Researcher: The target is a bacterial dTTP/UTP pyrophosphatase: MSTLEDPTSLVLASASPRRRDLLSQLGLRFHVAAADLDETPLRGEAADTYVLRLARAKAHAVAERFPEAWVLAADTTVALGPELLGKPADPGEARHMLRRLSGQTHAVYTGVALAGRAEAATVVRTGVTFRTLSDGEIDWYVGTGEPLDKAGAYAVQGRGGFLVASLDGSPTNVIGLPLGETLELLKRSGMRLPWSAP

The starting antibody Fv, with heavy (HC) and light (LC) chains each numbered sequentially, is: VH: EVKLQQSGAELVKPGASVKLSCTASGFGRSESTYHWVKQRPGQGLEWIGRIDLYDRDIKYDPKFQGKATITVDMYSNIAYLRLTSLTSEDTAVYYCGRENDDTARFLWGAGTTVTVSS VL: DIELTQSPSSVPVTLGESVSISCRSSTSLEDSNGNTELYWFLQRPGQSPQLLIYYVFNRASGVSDRFSGSGSGTDFTLRISRVEAGDFGVYYCLQTTYFPATFGSGTKLEIK

Here is the predicted structure of the unmutated complex.
Amino acid sequence: MSTLEDPTSLVLASASPRRRDLLSQLGLRFHVAAADLDETPLRGEAADTYVLRLARAKAHAVAERFPEAWVLAADTTVALGPELLGKPADPGEARHMLRRLSGQTHAVYTGVALAGRAEAATVVRTGVTFRTLSDGEIDWYVGTGEPLDKAGAYAVQGRGGFLVASLDGSPTNVIGLPLGETLELLKRSGMRLPWSAP
Amino acid sequence: EVKLQQSGAELVKPGASVKLSCTASGFGRSESTYHWVKQRPGQGLEWIGRIDLYDRDIKYDPKFQGKATITVDMYSNIAYLRLTSLTSEDTAVYYCGRENDDTARFLWGAGTTVTVSS
Amino acid sequence: DIELTQSPSSVPVTLGESVSISCRSSTSLEDSNGNTELYWFLQRPGQSPQLLIYYVFNRASGVSDRFSGSGSGTDFTLRISRVEAGDFGVYYCLQTTYFPATFGSGTKLEIK
């Protein structure tokens, strides 16, 4: 049973500190909830299909508890061509992933979904180009431990920022929530935003 | 299957140090935070501190500043709690808890009993 | 530091009855965005804590709908409908909205 004081509140269906921080930067008030879902990709699933499916699933699961609220969910993955890059299992896999990304452009996809008061979804892609990396740079970065729990073996907002030569698209998408596209989705779905004309 | 395996009971002398471990397995894609909690015999739960695995940010209750040190080994997925300058006040069960970002899963280990004997 | 005071400290309950447990904070647990990180745990005798409720209202996976959480600001309540034998133990609230995180004083639910 929902106990929201305003049943038309914004609910973020993620406990992620990064997504909470990103949404907070916009001055939005929101409640946090989460759903315990199986996030395993389907065999052969394309990155855009994968993140959209999970974002929708998260939004719908939380919206069952808050059916009159704006329930916002997101899911983010890293892809090199058709391949989804998960978390490396060990340092050797982390080195392998970083060598594959070295000097290449890969993509970060985020599905963004609304459920409850409105139904909408979108997928956002950002191209990420790495510098050509030396083995020494890769070994140093893997030695920090940062790659282990990160998709694609890096974090742009952490020590892994030094890997990146350029971004094509939303930089907040790479962190985990494409703010511009999220705001547009909320606005088009009828949510009044703090800077909107009355 | 998710689980947290804590290290075995410790019997130690006053003034010594001890390092407790908590091994995590079966946790998914979501980033996690480890919490450490103390419970003295017959007493309630006391929060010691936590480490956020994403950025390695650590927070301690001021009462445990200088007493406790939290570290992690990311590659073996083990969290540690080191306690120093042990006294009888440190005799307790120490629990590790692991909280996941996106699933709101918050699991606890079975606890490690530390007994400081004179 | 934020103090969480639970009441009652102990409550005897007959199987099948309903009970409410209170957690009162010395200051508001709502952050600037409206988020309240208030959890409820059950610790059965000789066991580690088990998560029941996260973020005031949300039941953890696998937790019976007999458990519900409510409240805001400084006042929070855990309600247990149709108490069963497995519900006896000590209930703790925990806040992580502000650091240092703090546990409540505990409420022992015991057989009447």

Modeller: All structures and binding outcomes here are computed predictions, not measurements.

Researcher: What comes of changing LC asparagine 35 to valine and LC threonine 36 to valine?

Modeller: The pair is predicted to boost binding and becomes the template for further edits. LC Asn35 hydrogen-bonds to the backbone of target Val32, whereas valine rests against target Arg20, Phe30 and Val32. A nonpolar side chain plausibly suits this largely hydrophobic patch. LC Asp31 also gains a salt bridge to target Arg20. Position 36 makes no lasting contact either way, but neither edit can take sole credit.

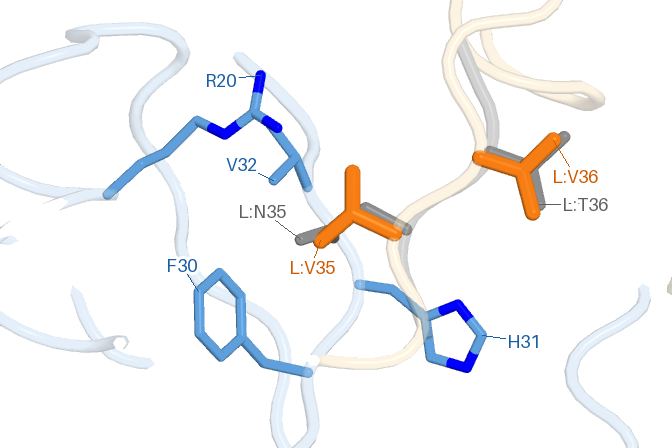
LC asparagine 35 and threonine 36 to valine near target Arg20, Phe30 and Val32, with old side chains gray, new ones orange and the target blue. These views use one predicted model apiece and draw its polar contacts as dashes; only those that persist from model to model count as bonds in the text.

Researcher: And HC threonine 103 to serine?

Modeller: The design ranks about level, so the template stays. Threonine leans on target Asp36, while the smaller serine hydrogen-bonds to it. HC Arg105 loses its salt bridge to that aspartate, so the changes may cancel.

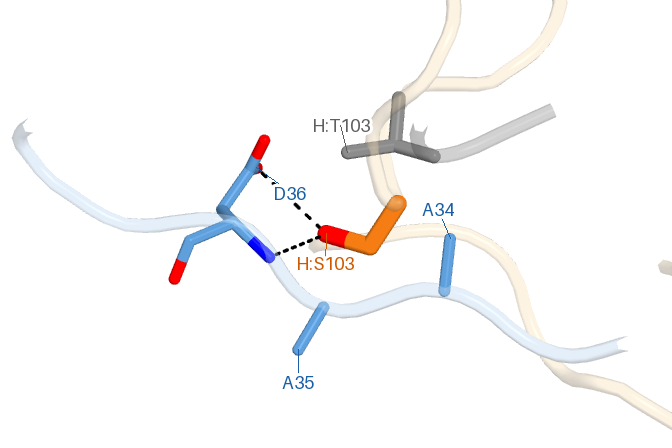
HC threonine 103 to serine near target Ala34, Ala35 and Asp36, with the old binder overlaid on the new pose.

Researcher: How about HC tyrosine 54 to aspartate with LC glutamate 30 to tyrosine?

Modeller: The modelled interaction gets weaker, and both are dropped. HC Tyr54 lies against target Arg18 and Lys150, and aspartate forms salt bridges with both. Meanwhile, LC Tyr30 finds no steady partner where glutamate pairs with target Arg29. Losing either the HC ring or the LC charge could outweigh the new bridges.

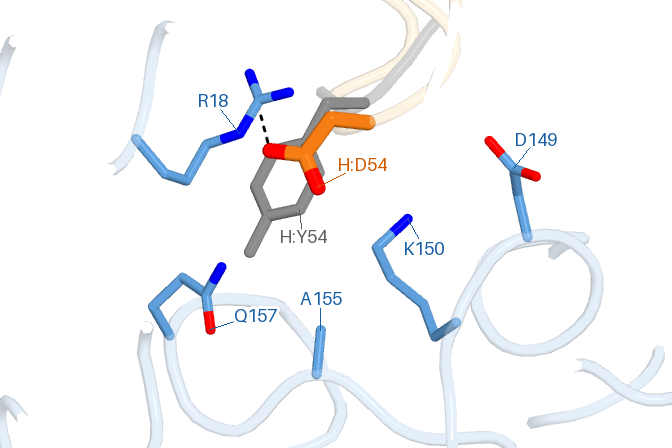
HC tyrosine 54 to aspartate near target Arg18 and Lys150.

Researcher: What does HC aspartate 102 to glutamate do?

Modeller: It is predicted to strengthen binding and joins the template. In the preceding template, this CDR-H3 aspartate merely sits near the like charge of target Glu39. Glutamate stays near it too, but forms salt bridges with target Arg19 and Lys58 and hydrogen bonds with Ser14 and the Ala15 backbone. The starting design's aspartate also reaches those basic residues, so the extra methylene may make the pairing easier to maintain.

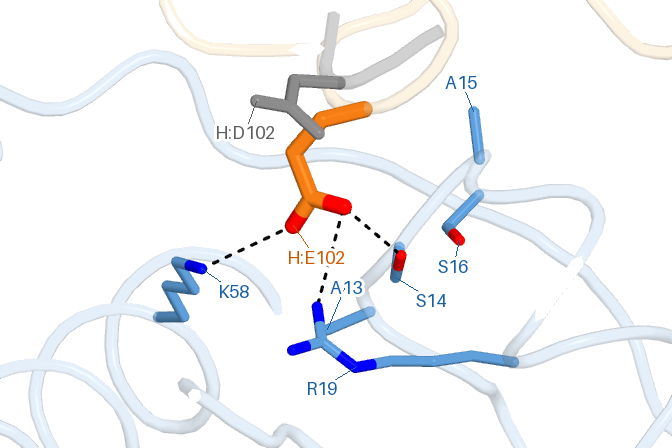
HC aspartate 102 to glutamate near target Ser14, Ala15, Arg19 and Lys58.

Researcher: Suppose we change LC aspartate 31 to serine and LC tyrosine 55 to arginine?

Modeller: That ranks far lower, and the template stands. LC Asp31 forms a salt bridge with target Arg20, while LC Tyr55 hydrogen-bonds to that arginine and covers target Val32. The variant cannot be placed reliably, so its contacts are unknown. Removing a negative charge and adding a positive one beside Arg20 is a plausible cause.

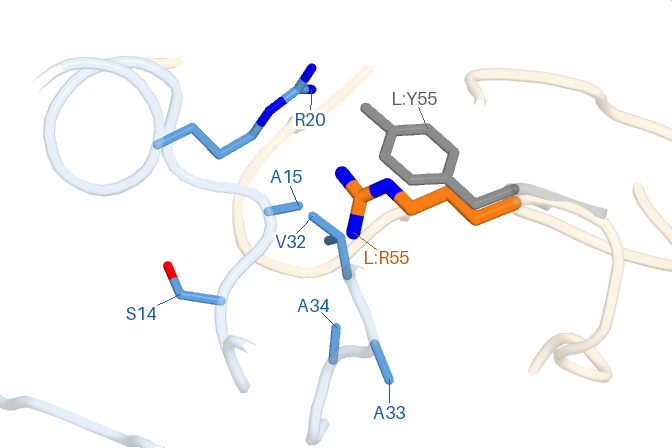
LC tyrosine 55 to arginine near target Arg20 and Val32, with the variant overlaid on the earlier pose.

Researcher: What about HC arginine 29 to histidine plus HC aspartate 101 to valine?

Modeller: Predicted binding hardly moves, and neither is kept. HC Arg29 has no stable contact in this template, while histidine reaches target Ala89 and Leu148. HC Val101 still touches target Pro17 but lacks the aspartate's backbone hydrogen bond to Ser16, and HC Glu102 loses its bond to target Ala15. Gains and losses may balance.

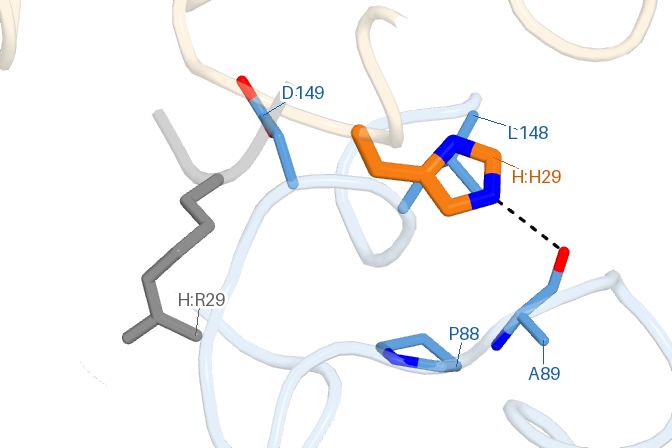
HC arginine 29 to histidine near target Ala89 and Leu148, with the old binder overlaid on the new pose.

Researcher: Take HC aspartate 101 to isoleucine, LC glycine 34 to glutamine and LC asparagine 58 to isoleucine.

Modeller: Together they are predicted to diminish binding sharply, so all are discarded. LC Asn58 hydrogen-bonds to target Arg65 and the Val32 backbone; isoleucine offers only nonpolar contact with target Ala33 and Phe66. HC Ile101 trades target Ser16 and Pro17 for Ala15. LC Gln34 adds a hydrogen bond to target Arg29, which the glycine only grazes, but LC Glu30 loses its bridge there. The lost polar contacts may matter, though no single edit can be blamed.

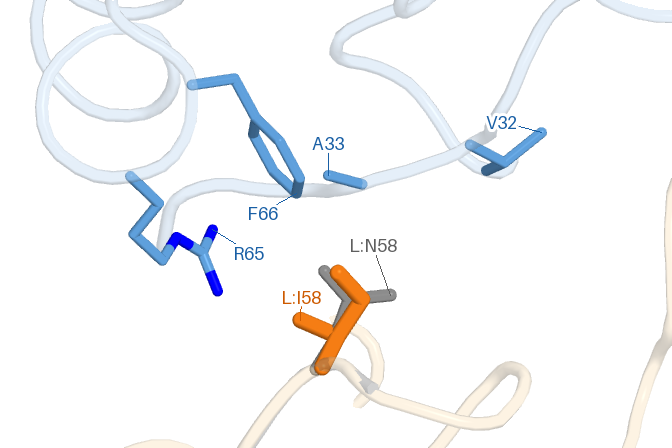
LC asparagine 58 to isoleucine near target Val32, Ala33, Arg65 and Phe66.

Researcher: And HC asparagine 100 to aspartate, HC phenylalanine 106 to isoleucine and LC phenylalanine 57 to proline?

Modeller: This design is superior by the score and becomes the template. Neither HC position holds a target contact before or after, and proline gives up the contacts of LC Phe57 with target Leu4, His31 and Phe66. Local contacts therefore don't explain the gain. Elsewhere, HC Arg29 engages target Tyr50, Asp75 and the Thr76 backbone, so an indirect effect on loop shape or docking is possible.

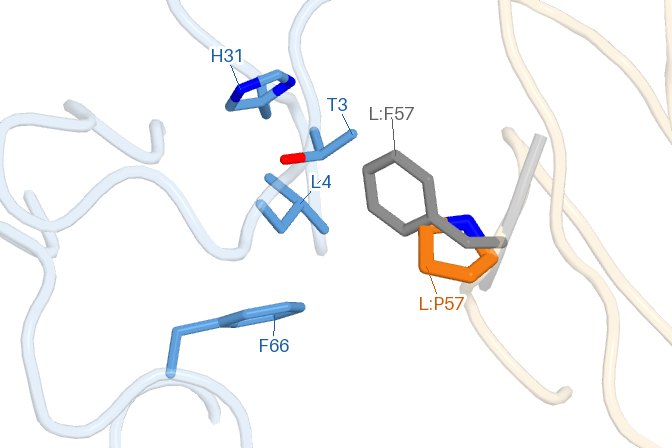
LC phenylalanine 57 to proline near target Leu4, His31 and Phe66.

Researcher: How does HC arginine 105 to glutamate fare?

Modeller: The modelled interaction is essentially unchanged, as is the template. The arginine only brushes target Asp36, and glutamate makes no persistent contact. This position probably contributes too little for the charge reversal to matter.

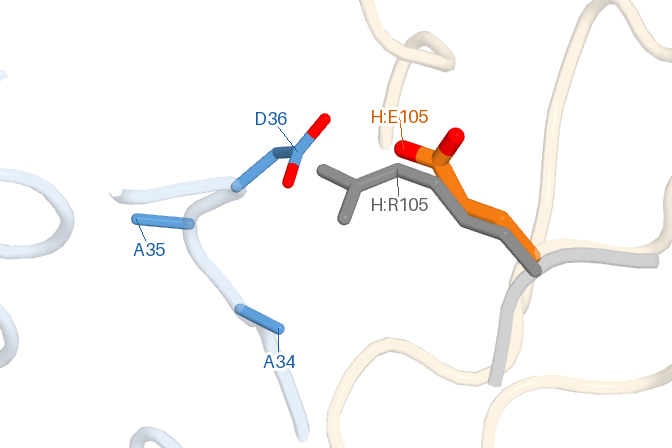
HC arginine 105 to glutamate near target Ala34, Ala35 and Asp36.

Researcher: What happens with LC asparagine 33 to isoleucine?

Modeller: It ranks much the same and is not adopted. Isoleucine loses the hydrogen bond to the backbone of target Leu28, but still nestles against target Ser24 and Phe30 and keeps the backbone-to-backbone bond with Phe30. Fit and main-chain pairing seem to count more here than the amide.

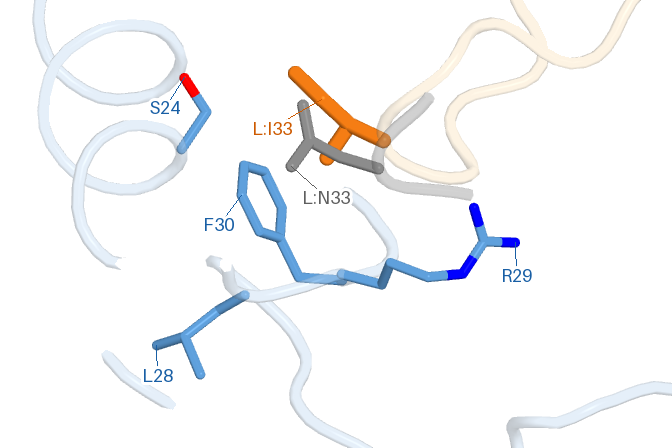
LC asparagine 33 to isoleucine near target Ser24, Leu28 and Phe30.

Researcher: And LC asparagine 58 to lysine?

Modeller: This is predicted to weaken binding greatly, so asparagine stays. Lysine lies against target Ala33 and Phe66 but loses the hydrogen bonds to Arg65 and the Val32 backbone, as isoleucine does. A short amide can both donate and accept hydrogen bonds, which neither replacement side chain can, and that probably explains the preference. Lysine may also be repelled by target Arg65.

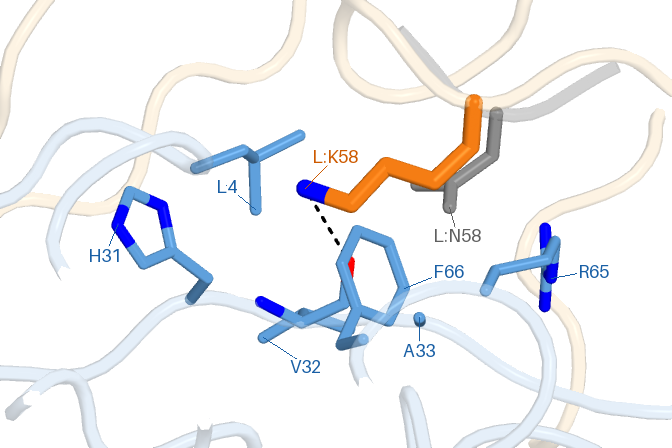
LC asparagine 58 to lysine near target Val32, Ala33, Arg65 and Phe66.

Researcher: What of HC tyrosine 54 to tryptophan with LC serine 32 to aspartate?

Modeller: The pair is comparable by the score, and the template holds. Tryptophan keeps the tyrosine's contacts with target Arg18 and Lys150 and spreads onto Ala155 and Gln157, but drops the hydrogen bond to Gln157. Either ring seems to fit. LC residue 32 only skims target Arg29 in both forms, so the added charge finds no salt bridge.

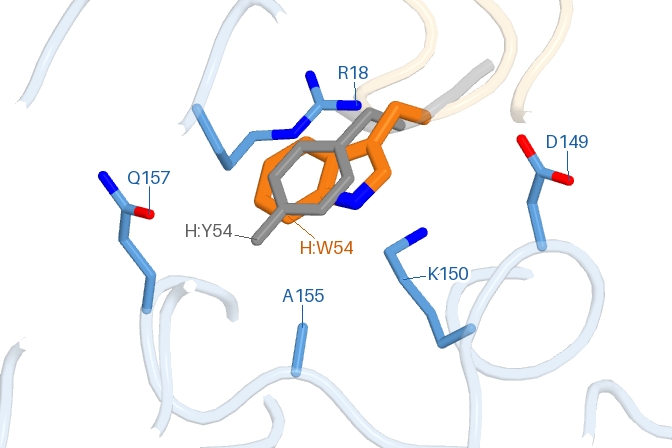
HC tyrosine 54 to tryptophan near target Arg18, Lys150, Ala155 and Gln157.

Researcher: Consider HC arginine 29 to tyrosine and LC valine 35 to isoleucine.

Modeller: The design ranks lower and is set aside. HC Arg29 now forms salt bridges with target Glu39 and Asp75, plus hydrogen bonds to Tyr50 and the Thr76 backbone. Tyrosine only rests on Glu39 and keeps the backbone bond to target Lys87. LC Ile35 preserves the valine's contacts and adds target Arg20. The lost charge is the likelier cause, though unproven; the tolerated histidine replaces an arginine that is not engaged in that earlier template.

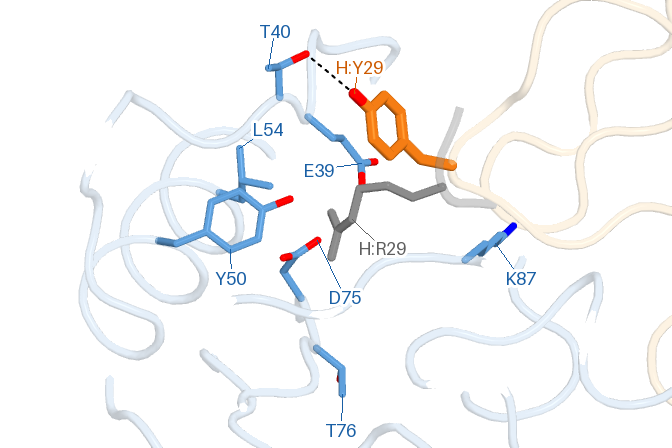
HC arginine 29 to tyrosine near target Glu39, Tyr50, Asp75, Thr76 and Lys87.

Researcher: What about HC glycine 28 to arginine, HC tyrosine 54 to serine and LC asparagine 58 to lysine?

Modeller: The modelled interaction gets much weaker, and none is retained. No trustworthy pose emerges to show new contacts. HC Gly28 sits at the edge of target Lys87, where arginine could be repelled, and serine removes the ring lying on target Arg18 and Lys150. LC Lys58 is already very unfavorable alone, so this says little about the HC edits.

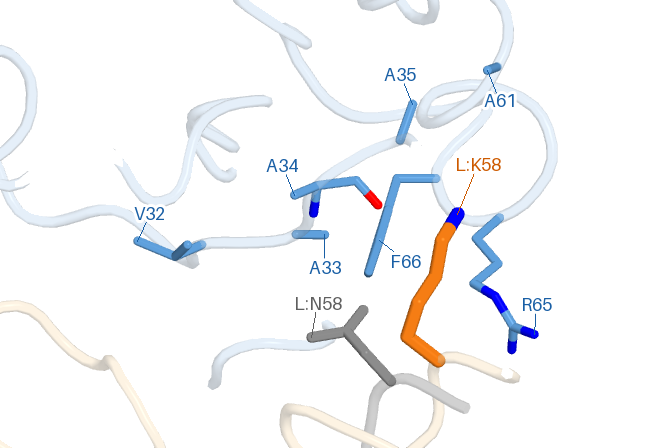
LC asparagine 58 to lysine near target Val32, Arg65 and Phe66.

Researcher: And HC aspartate 101 to leucine?

Modeller: Predicted binding is about the same, so aspartate remains. Leucine loses the salt bridge to target Arg18 but keeps the backbone bond to Ser16 and the contact with Pro17. The charge appears dispensable, consistent with the neutral result for the design containing valine here.

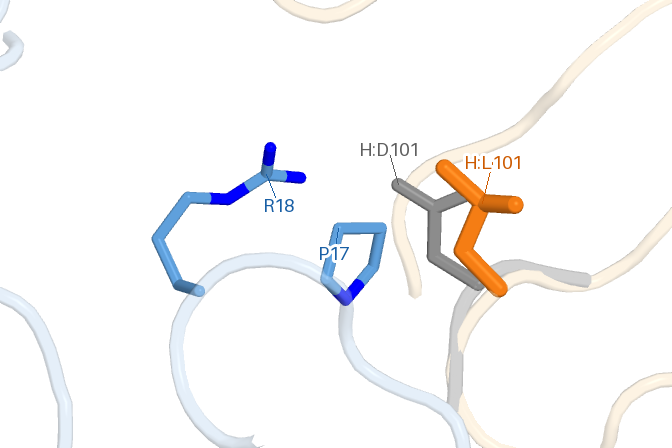
HC aspartate 101 to leucine near target Pro17 and Arg18.

Researcher: Which design is best overall?

Modeller: The one carrying HC Asp100, Glu102 and Ile106 with LC Val35, Val36 and Pro57. It ranks far higher than the start, and its interface is confidently predicted: VH: EVKLQQSGAELVKPGASVKLSCTASGFGRSESTYHWVKQRPGQGLEWIGRIDLYDRDIKYDPKFQGKATITVDMYSNIAYLRLTSLTSEDTAVYYCGREDDETARILWGAGTTVTVSS VL: DIELTQSPSSVPVTLGESVSISCRSSTSLEDSNGVVELYWFLQRPGQSPQLLIYYVPNRASGVSDRFSGSGSGTDFTLRISRVEAGDFGVYYCLQTTYFPATFGSGTKLEIK

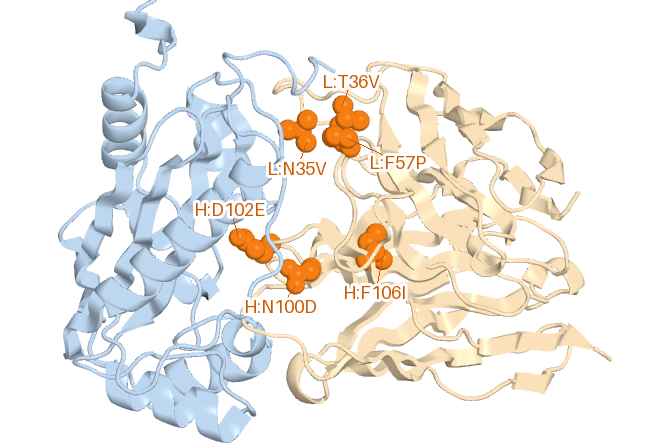
The final complex, with the target pale blue, the binder pale orange and side chains that differ from the start as orange spheres.

Researcher: What does this target want from a binder?

Modeller: The predictions most clearly favor glutamate at HC 102, reaching target Arg19 and Lys58, and asparagine at LC 58, bonding to target Arg65 and Val32.

Combined edits suggest keeping HC Arg29 for target Glu39 and Asp75, an aromatic ring at HC 54 against target Arg18 and Lys150, and valine at LC 35 on target Phe30 and Val32. They also support LC Glu30 facing target Arg29, and LC Asp31 and Tyr55 around target Arg20. HC Arg56 and Tyr75 contact the region around target Gly145, but remain untested.

HC 101, 103 and 105 and LC 33 tolerate the single edits tried. The predictions argue against replacing the LC 58 amide and, less directly, against placing positive charge beside target Arg20 or stripping the charged partners from target Arg29 and Asp75.